Student: A tyrosine sits in a loop of our target, a DnaJ protein from Cyanobacteriota. How does this 68-residue minibinder meet it?

Target: MPVTPSEAILGGSVEVPTIDGLVKMTVPKGVRPGQRLRLANKGYPDASGKRGDQLVEIQIAIPSEVSDEEIALYQQIREKEKFNPRQHWL

Starting binder: SESLYVYIRLEEEADEEDNEPFYVVYFRARSSNGTPIIFEFGYRDEEEAEEAKELLEENAAEILEKNQ

The two are predicted to dock like this:
């Protein structure tokens, strides 16, 4: 399930395909890529109609095109951010 | 080509919170335009997961049609 960086950082509501059609799912603020979220009772049903859950694995998607306004906002984020995902690599 | 790849697999996994087994049924396919169609279904009961997998295999074409 791809989400935008803003959806992952701020949280939000996204539509997820299920065997019952599209369902709104809440993306928790600060969700990690590779984290699996559960859609309760959206698993494939057994013969009696009993269902497990659908699991939705989060991926962070980067847009291929970004407006000039959005680029300016990303430049401000780059100036302020302190996170270094490579700090502990040997 | 209209060759569709459908993989339906059941995998036993360990829940990281309690180390109890749980079961994931993976449905992985590609639509005719190459778009991936991926579902993952989680169950605590192995028999429930096996039954769901069998039904999913029987109905795979319908699922692909609905999700293209």
């Amino acid at each position: 399930m791809p989400v935008t960086p803003s959806e992952a950082i701020l949280g939000g509501s996204v539509e997820v395909p299920t065997i019952d059609g599209l369902v709104k799912m809440t993306v928790p603020k600060g969700v990690r890529p590779g984290q699996r979220l559960r859609l309760a009772n959206k698993g494939y049903p057994d013969a009696s109609g009993k269902r497990g859950d659908q699991l939705v694995e989060i991926q962070i998607a980067i847009p291929s095109e970004v407006s000039d306004e959005e680029i300016a906002l990303y430049q401000q984020i780059r100036e302020k951010e302190k996170f270094n995902p490579r700090q502990h690599w040997l | 080509s209209e060759s569709l790849y459908v993989y339906i697999r059941l995998e036993e996994e360990a829940d990281e919170e309690d180390n109890e087994p749980f079961y994931v049924v993976y449905f992985r396919a590609r639509s005719s335009n190459g778009t991936p169609i991926i579902f993952e279904f989680g169950y605590r009961d192995e028999e429930e997961a096996e039954e769901a997998k069998e039904l999913l295999e029987e109905n795979a074409a319908e699922i692909l049609e609905k999700n293209q």

Tutor: The binder's first helix covers that residue, Tyr44, while its third strand pairs with the backbone of target Asp53 and Leu55. All structures and binding effects here are computed, not measured.

Student: Binder Gly42 makes the backbone hydrogen bond to target Asp53. If we swap in G42N, does the binder hold on any differently?

Tutor: Yes, it is predicted to lose some hold. The mutant has no reliable modelled position on the target, so contacts can't tell us why.

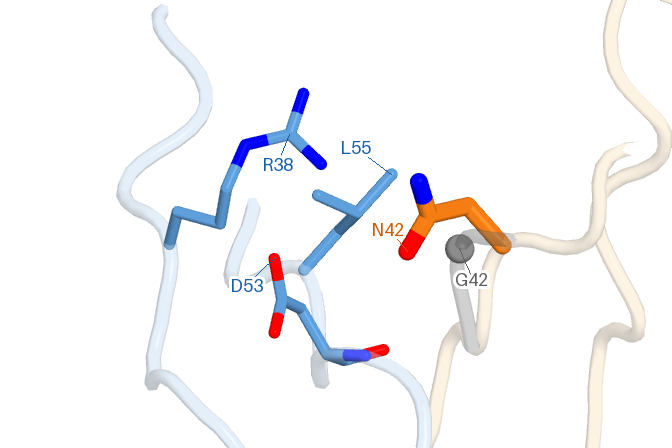
G42N beside target Arg38, Asp53 and Leu55, with the old residue gray, the new one orange and the target blue. Only one of the repeated predictions is pictured each time, with dashes for its possible hydrogen bonds; only those that persist from model to model count as bonds in the text.

Student: Binder Glu48 lies against target Lys50, close to Asp46. Does E48Q leave the target bound more firmly?

Tutor: Yes, more firmly in the prediction. Gln48 touches target Asp46 and hydrogen-bonds to it, so a neutral amide probably turns repulsion between two acids into attraction. This becomes the template, the best design so far, on which edits are made.

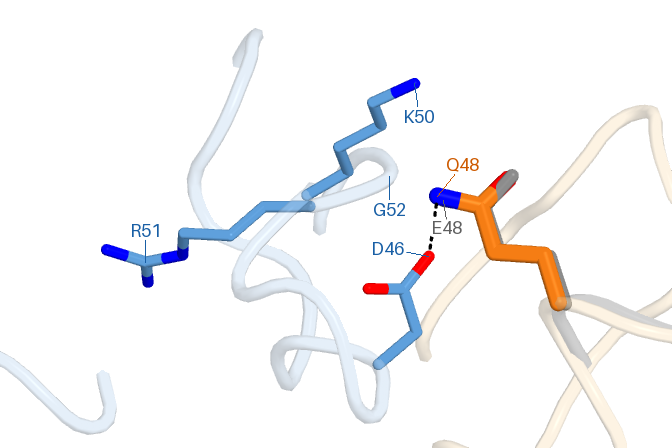
E48Q with target Asp46, Lys50, Arg51 and Gly52.

Student: Binder Tyr43 hydrogen-bonds to the backbone of target Tyr44 and rests on Gly52. Is Y43A worth it?

Tutor: Probably not; binding is predicted to fall sharply, and no dependable complex emerges. Alanine lacks both the ring and the hydroxyl, which likely anchor the strand to the target's loop.

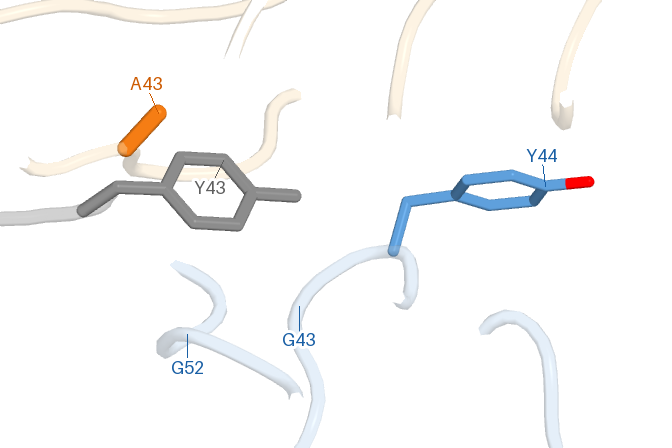
Y43A laid onto the template's pose, near target Gly43, Tyr44 and Gly52.

Student: Binder Glu40 forms a salt bridge with target Arg36, pairs with the Leu55 backbone and sits near Glu57. Does E40P change the hold?

Tutor: Yes, the predicted hold weakens. Pro40 keeps a backbone bond to target Leu55 and presses against it, but the salt bridge goes. Proline's constrained ring and missing amide hydrogen may suit a paired strand poorly.

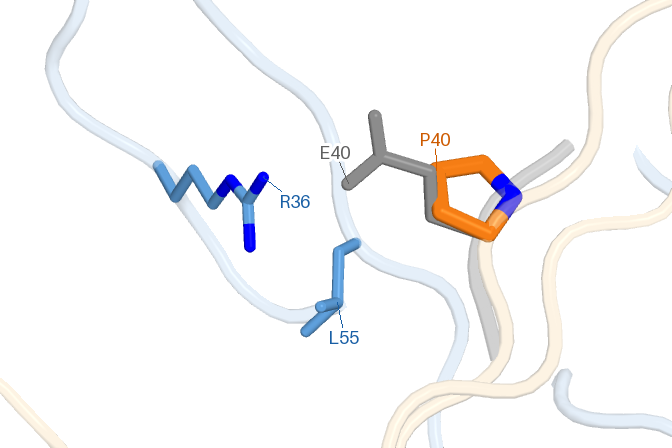
E40P beside target Arg36 and Leu55.

Student: Back to binder Tyr43, which touches target Tyr44 and Gly52. Would Y43G bind more firmly than the template?

Tutor: No, far less firmly by prediction, and its placement is uncertain. As with alanine, losing the tyrosine's contacts is the likely cause, and glycine may also loosen the strand.

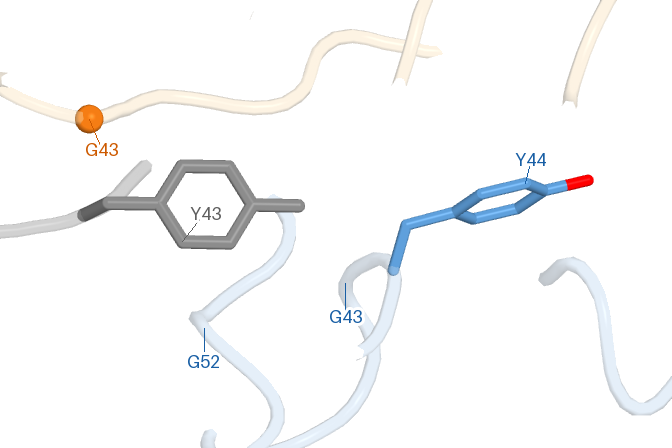
Y43G with target Gly43, Tyr44 and Gly52.

Student: Binder Phe41 nestles among target Ile19, Gly43, Tyr44 and Gln54. I'm thinking about F41Q. Worth it?

Tutor: Probably not; a large loss of binding is expected. Gln41 touches target Gly43 and bonds to the Tyr44 backbone, but leaves Ile19 and Gln54. Binder Gln48 and Asn67 gain hydrogen bonds too, yet these apparently can't replace a ring in a largely nonpolar hollow.

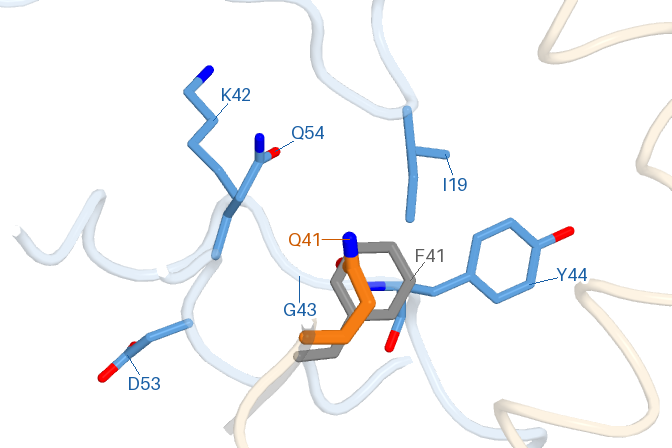
F41Q among target Ile19, Gly43, Tyr44 and Gln54.

Student: The binder's own Leu55, on the helix, contacts target Tyr44, Asp46 and Ala47. Does L55Y alter the grip?

Tutor: Yes, the modelled grip is much weaker, with no trustworthy bound arrangement. A long, rigid ring may not fit between helix and loop.

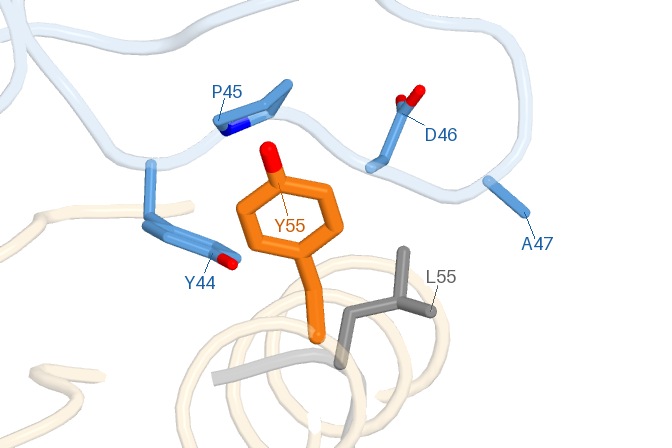
L55Y overlaid on the template's pose, by target Tyr44, Pro45, Asp46 and Ala47.

Student: Binder Asn67 only grazes target Pro17 and Thr18. Is the target held more firmly with N67H?

Tutor: No, about as firmly, the prediction says. His67 bonds to the backbone of target Thr18 and meets Ile19, but contacts at the helix's end may be too exposed to add much. The template keeps asparagine.

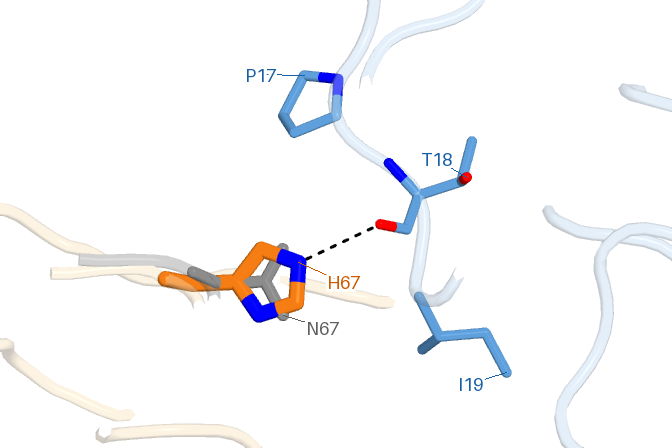
N67H near target Pro17, Thr18 and Ile19.

Student: Binder Glu40 bridges to target Arg36, and binder Phe41 fills the hollow by target Ile19 and Tyr44. Are E40I and F41Q worthwhile together?

Tutor: Probably not; predicted binding drops. Ile40 loses the bridge but lies on target Leu55, keeping their backbone bond, while Gln41 bonds only to the backbone of target Tyr44. The drop is smaller than with F41Q alone, so isoleucine may partly offset the missing ring.

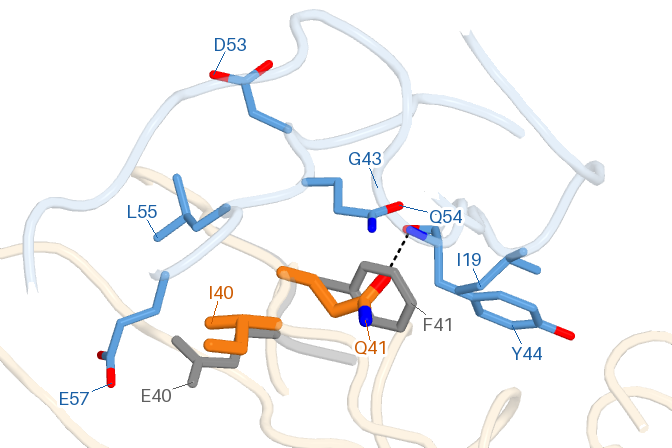
E40I and F41Q with target Ile19, Tyr44, Leu55 and Glu57.

Student: Binder Phe39 leans on target Thr18 and Gln54. Would F39T hold any differently?

Tutor: Yes, it is expected to hold less well. Thr39 hardly reaches target Gln54, and binder Phe41 loses target Ile19. The two rings may work as one nonpolar patch.

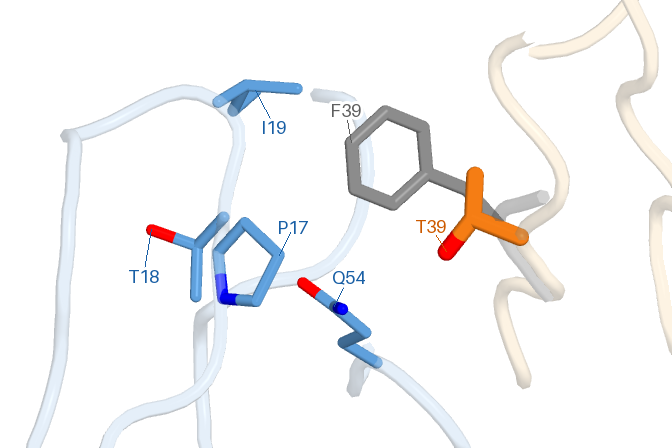
F39T beside target Pro17, Thr18, Ile19 and Gln54.

Student: Binder Glu40 still lies near both Arg36 and Glu57 of the target. I'm curious whether E40D gives firmer binding.

Tutor: Yes, computed binding is firmer. Asp40 keeps the backbone bond and settles against target Leu55, losing both the Arg36 bridge and the close approach to Glu57. The shorter acid may ease repulsion, and the bridge seems dispensable, which points to backbone geometry as proline's problem. E40D joins the template.

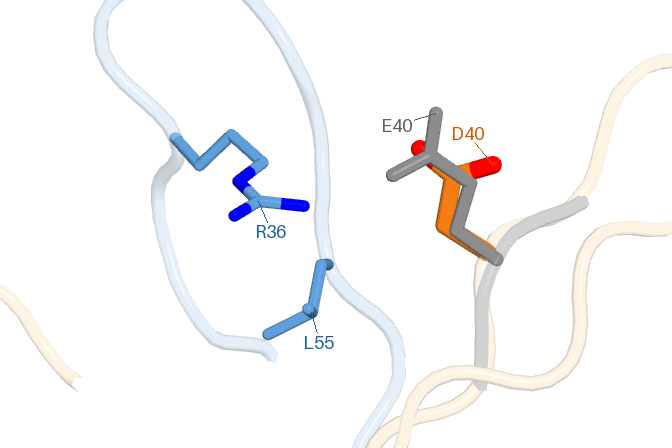
E40D with target Arg36 and Leu55.

Student: Binder Gly42 offers just its backbone bond to target Asp53. Is G42D worth making?

Tutor: Not for binding; no real change is expected, so the template stays. Asp42 forms a salt bridge with target Arg38 and touches Leu55, but also presses on the negative Asp53, while binder Tyr26 loses its bond to target Arg36. Gains and costs plausibly cancel.

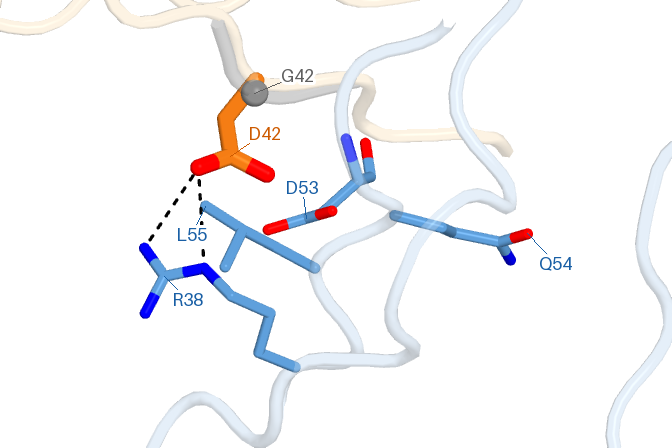
G42D among target Arg38, Asp53, Gln54 and Leu55.

Student: And if we swap in G42A at that glycine opposite target Asp53, does the hold change?

Tutor: Yes, it is predicted to hold on better. Ala42 retains the backbone bond and reaches target Leu55, though some contacts with Gln54 and Tyr44 lapse elsewhere. A methyl probably adds packing and steadies the strand without burying a polar group, as asparagine or aspartate might. The template takes G42A.

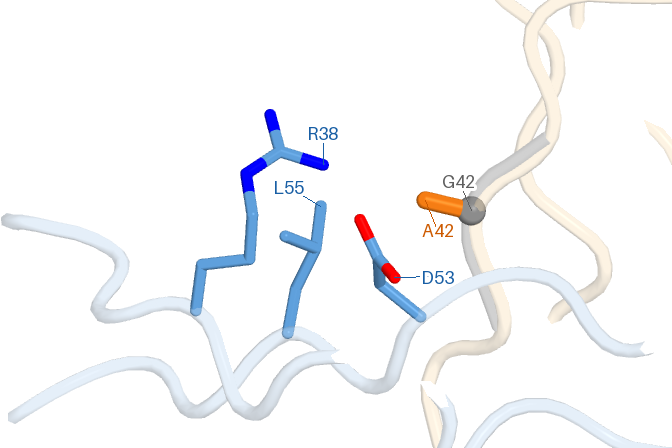
G42A beside target Arg38, Asp53 and Leu55.

Student: Binder Ala52 just brushes target Tyr44, Pro45 and Asp46. Does A52L secure the target more firmly?

Tutor: No, much less firmly in the model, which gives no convincing complex. Leucine may overfill the gap and push the helix off the loop.

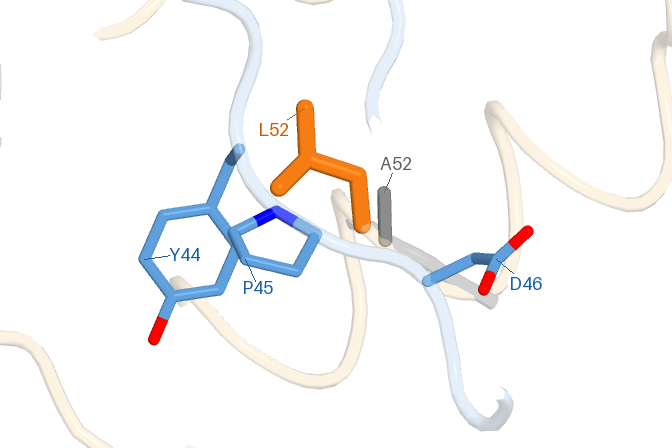
A52L placed on the template's pose, near target Tyr44, Pro45 and Asp46.

Student: Binder Leu55 now touches target Asp46 and Ala47. Is there value in L55I?

Tutor: Not for binding, which is predicted to stay level. Ile55 keeps both contacts and adds target Tyr44, so aliphatic side chains of this size seem interchangeable. Leucine remains in the template.

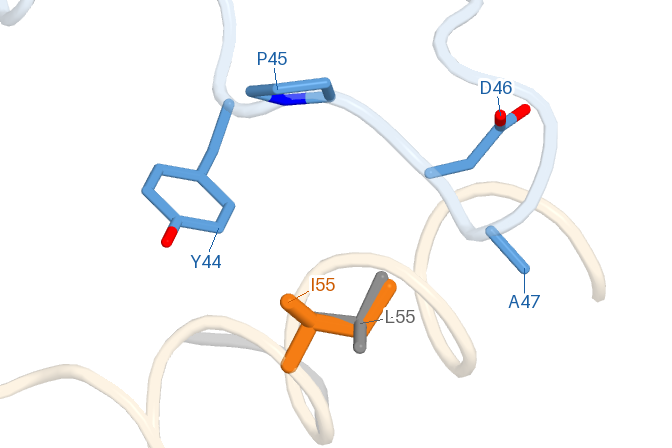
L55I with target Tyr44, Pro45, Asp46 and Ala47.

Student: Binder Phe41 sits against target Ile19, Gly43 and Tyr44. Does F41H make a difference to the hold?

Tutor: Yes, it loses a great deal of predicted hold. His41 still meets target Gly43 and Tyr44 and adds a hydrogen bond, but both it and binder Phe39 are out of contact with target Ile19. As with glutamine, a polar side chain seems a poor substitute here, even an aromatic one.

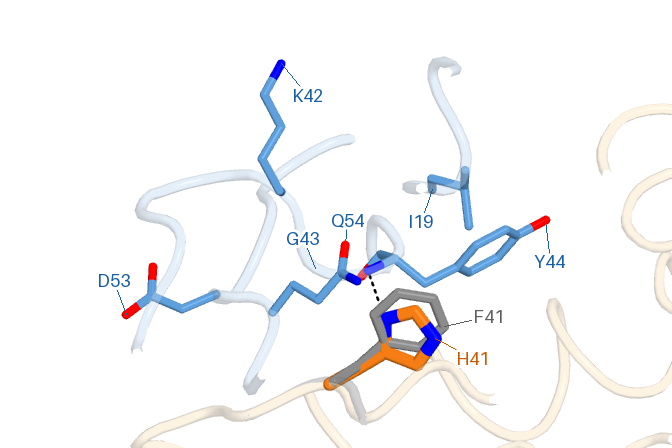
F41H among target Ile19, Gly43, Tyr44 and Gln54.

Student: Binder Gln48 rests on target Asp46 and hydrogen-bonds to it. Would Q48K bind more firmly?

Tutor: No, less firmly by prediction. Lys48 makes a salt bridge with target Asp46 but no longer lies snugly against it. An exposed charge pair on a flexible side chain may be worth less than glutamine's close fit.

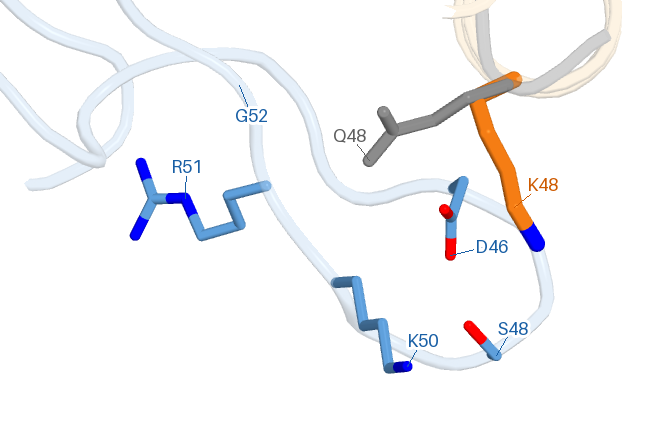
Q48K near target Asp46, Ser48, Lys50, Arg51 and Gly52.

Student: Binder Ile38 has no lasting target contact, and binder Ala52 only skims target Tyr44, Pro45 and Asp46. Is I38A with A52V worth it?

Tutor: Probably, yes. A gain in binding is predicted, and both enter the template. Ala38 stays clear of the target, while Val52 fits against target Tyr44 and Asp46. Valine plausibly fills a gap too small for leucine, but neither edit appears alone, so the credit can't be assigned.

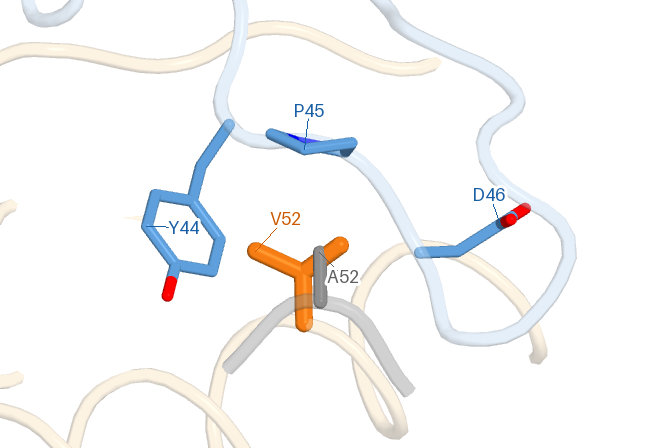
A52V beside target Tyr44, Pro45 and Asp46.

Student: Binder Tyr43 still bonds to the backbone of target Tyr44 and covers Gly52. Does Y43W hold the target differently?

Tutor: Yes, the computed hold is weaker. Trp43 spreads over target Asp46, Lys50, Arg51 and Gly52, but the hydrogen bond disappears and binder Gln48 loses its packing against target Asp46. Broader contact apparently can't replace a well-placed hydroxyl, though a ring fares better than alanine or glycine.

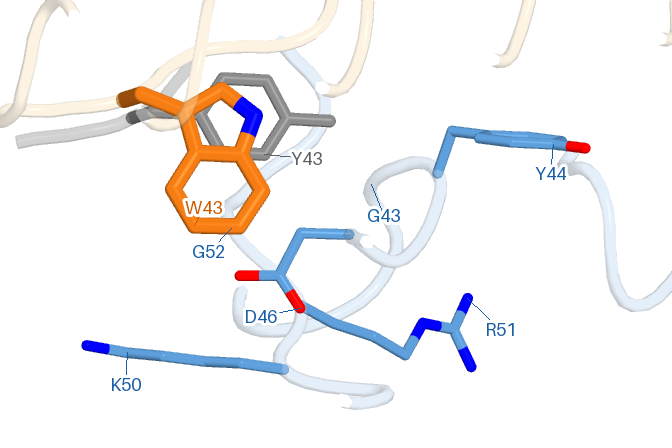
Y43W with target Tyr44, Asp46, Lys50, Arg51 and Gly52.

Student: Which design comes out best overall?

Tutor: The one carrying I38A, E40D, G42A, E48Q and A52V. It is predicted to bind far better than the start, with a confidently modelled interface.

Final binder: SESLYVYIRLEEEADEEDNEPFYVVYFRARSSNGTPIAFDFAYRDEEQAEEVKELLEENAAEILEKNQ

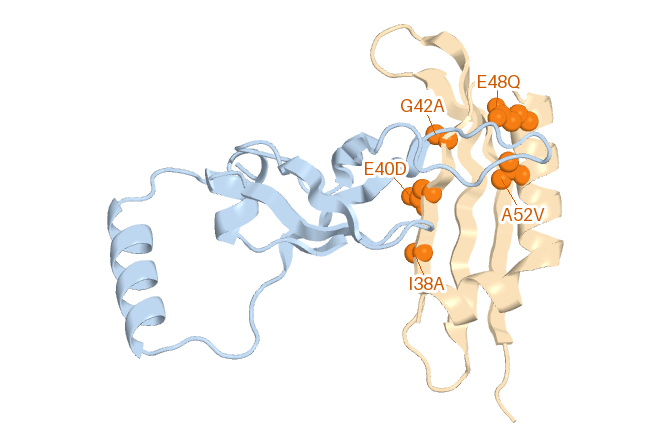
The final complex, with the target pale blue, the binder pale orange and side chains that differ from the start as orange spheres.

Student: So what does this target want from a binder?

Tutor: The predictions favor a strand paired with target Asp53 and Leu55 and carrying three aromatic side chains. Binder Phe39 and Phe41 cover the patch around target Ile19, and binder Tyr43 bonds to the backbone of target Tyr44. Between the rings, short side chains do best against target Leu55: aspartate at binder position 40 and alanine at 42.

On the helix, they favor aliphatic packing against the target's loop, with binder Val52, Leu56 and Ile63 around target Tyr44, and leucine or isoleucine at binder position 55. Facing target Asp46, neutral glutamine at binder position 48 beats both glutamate and lysine.

In the binder, they argue against polar replacements at 39 or 41, proline at 40, asparagine at 42, giving up Tyr43, and bulk such as leucine at 52 or tyrosine at 55. An extra hydrogen bond or salt bridge often brings no predicted gain, especially when it costs close packing.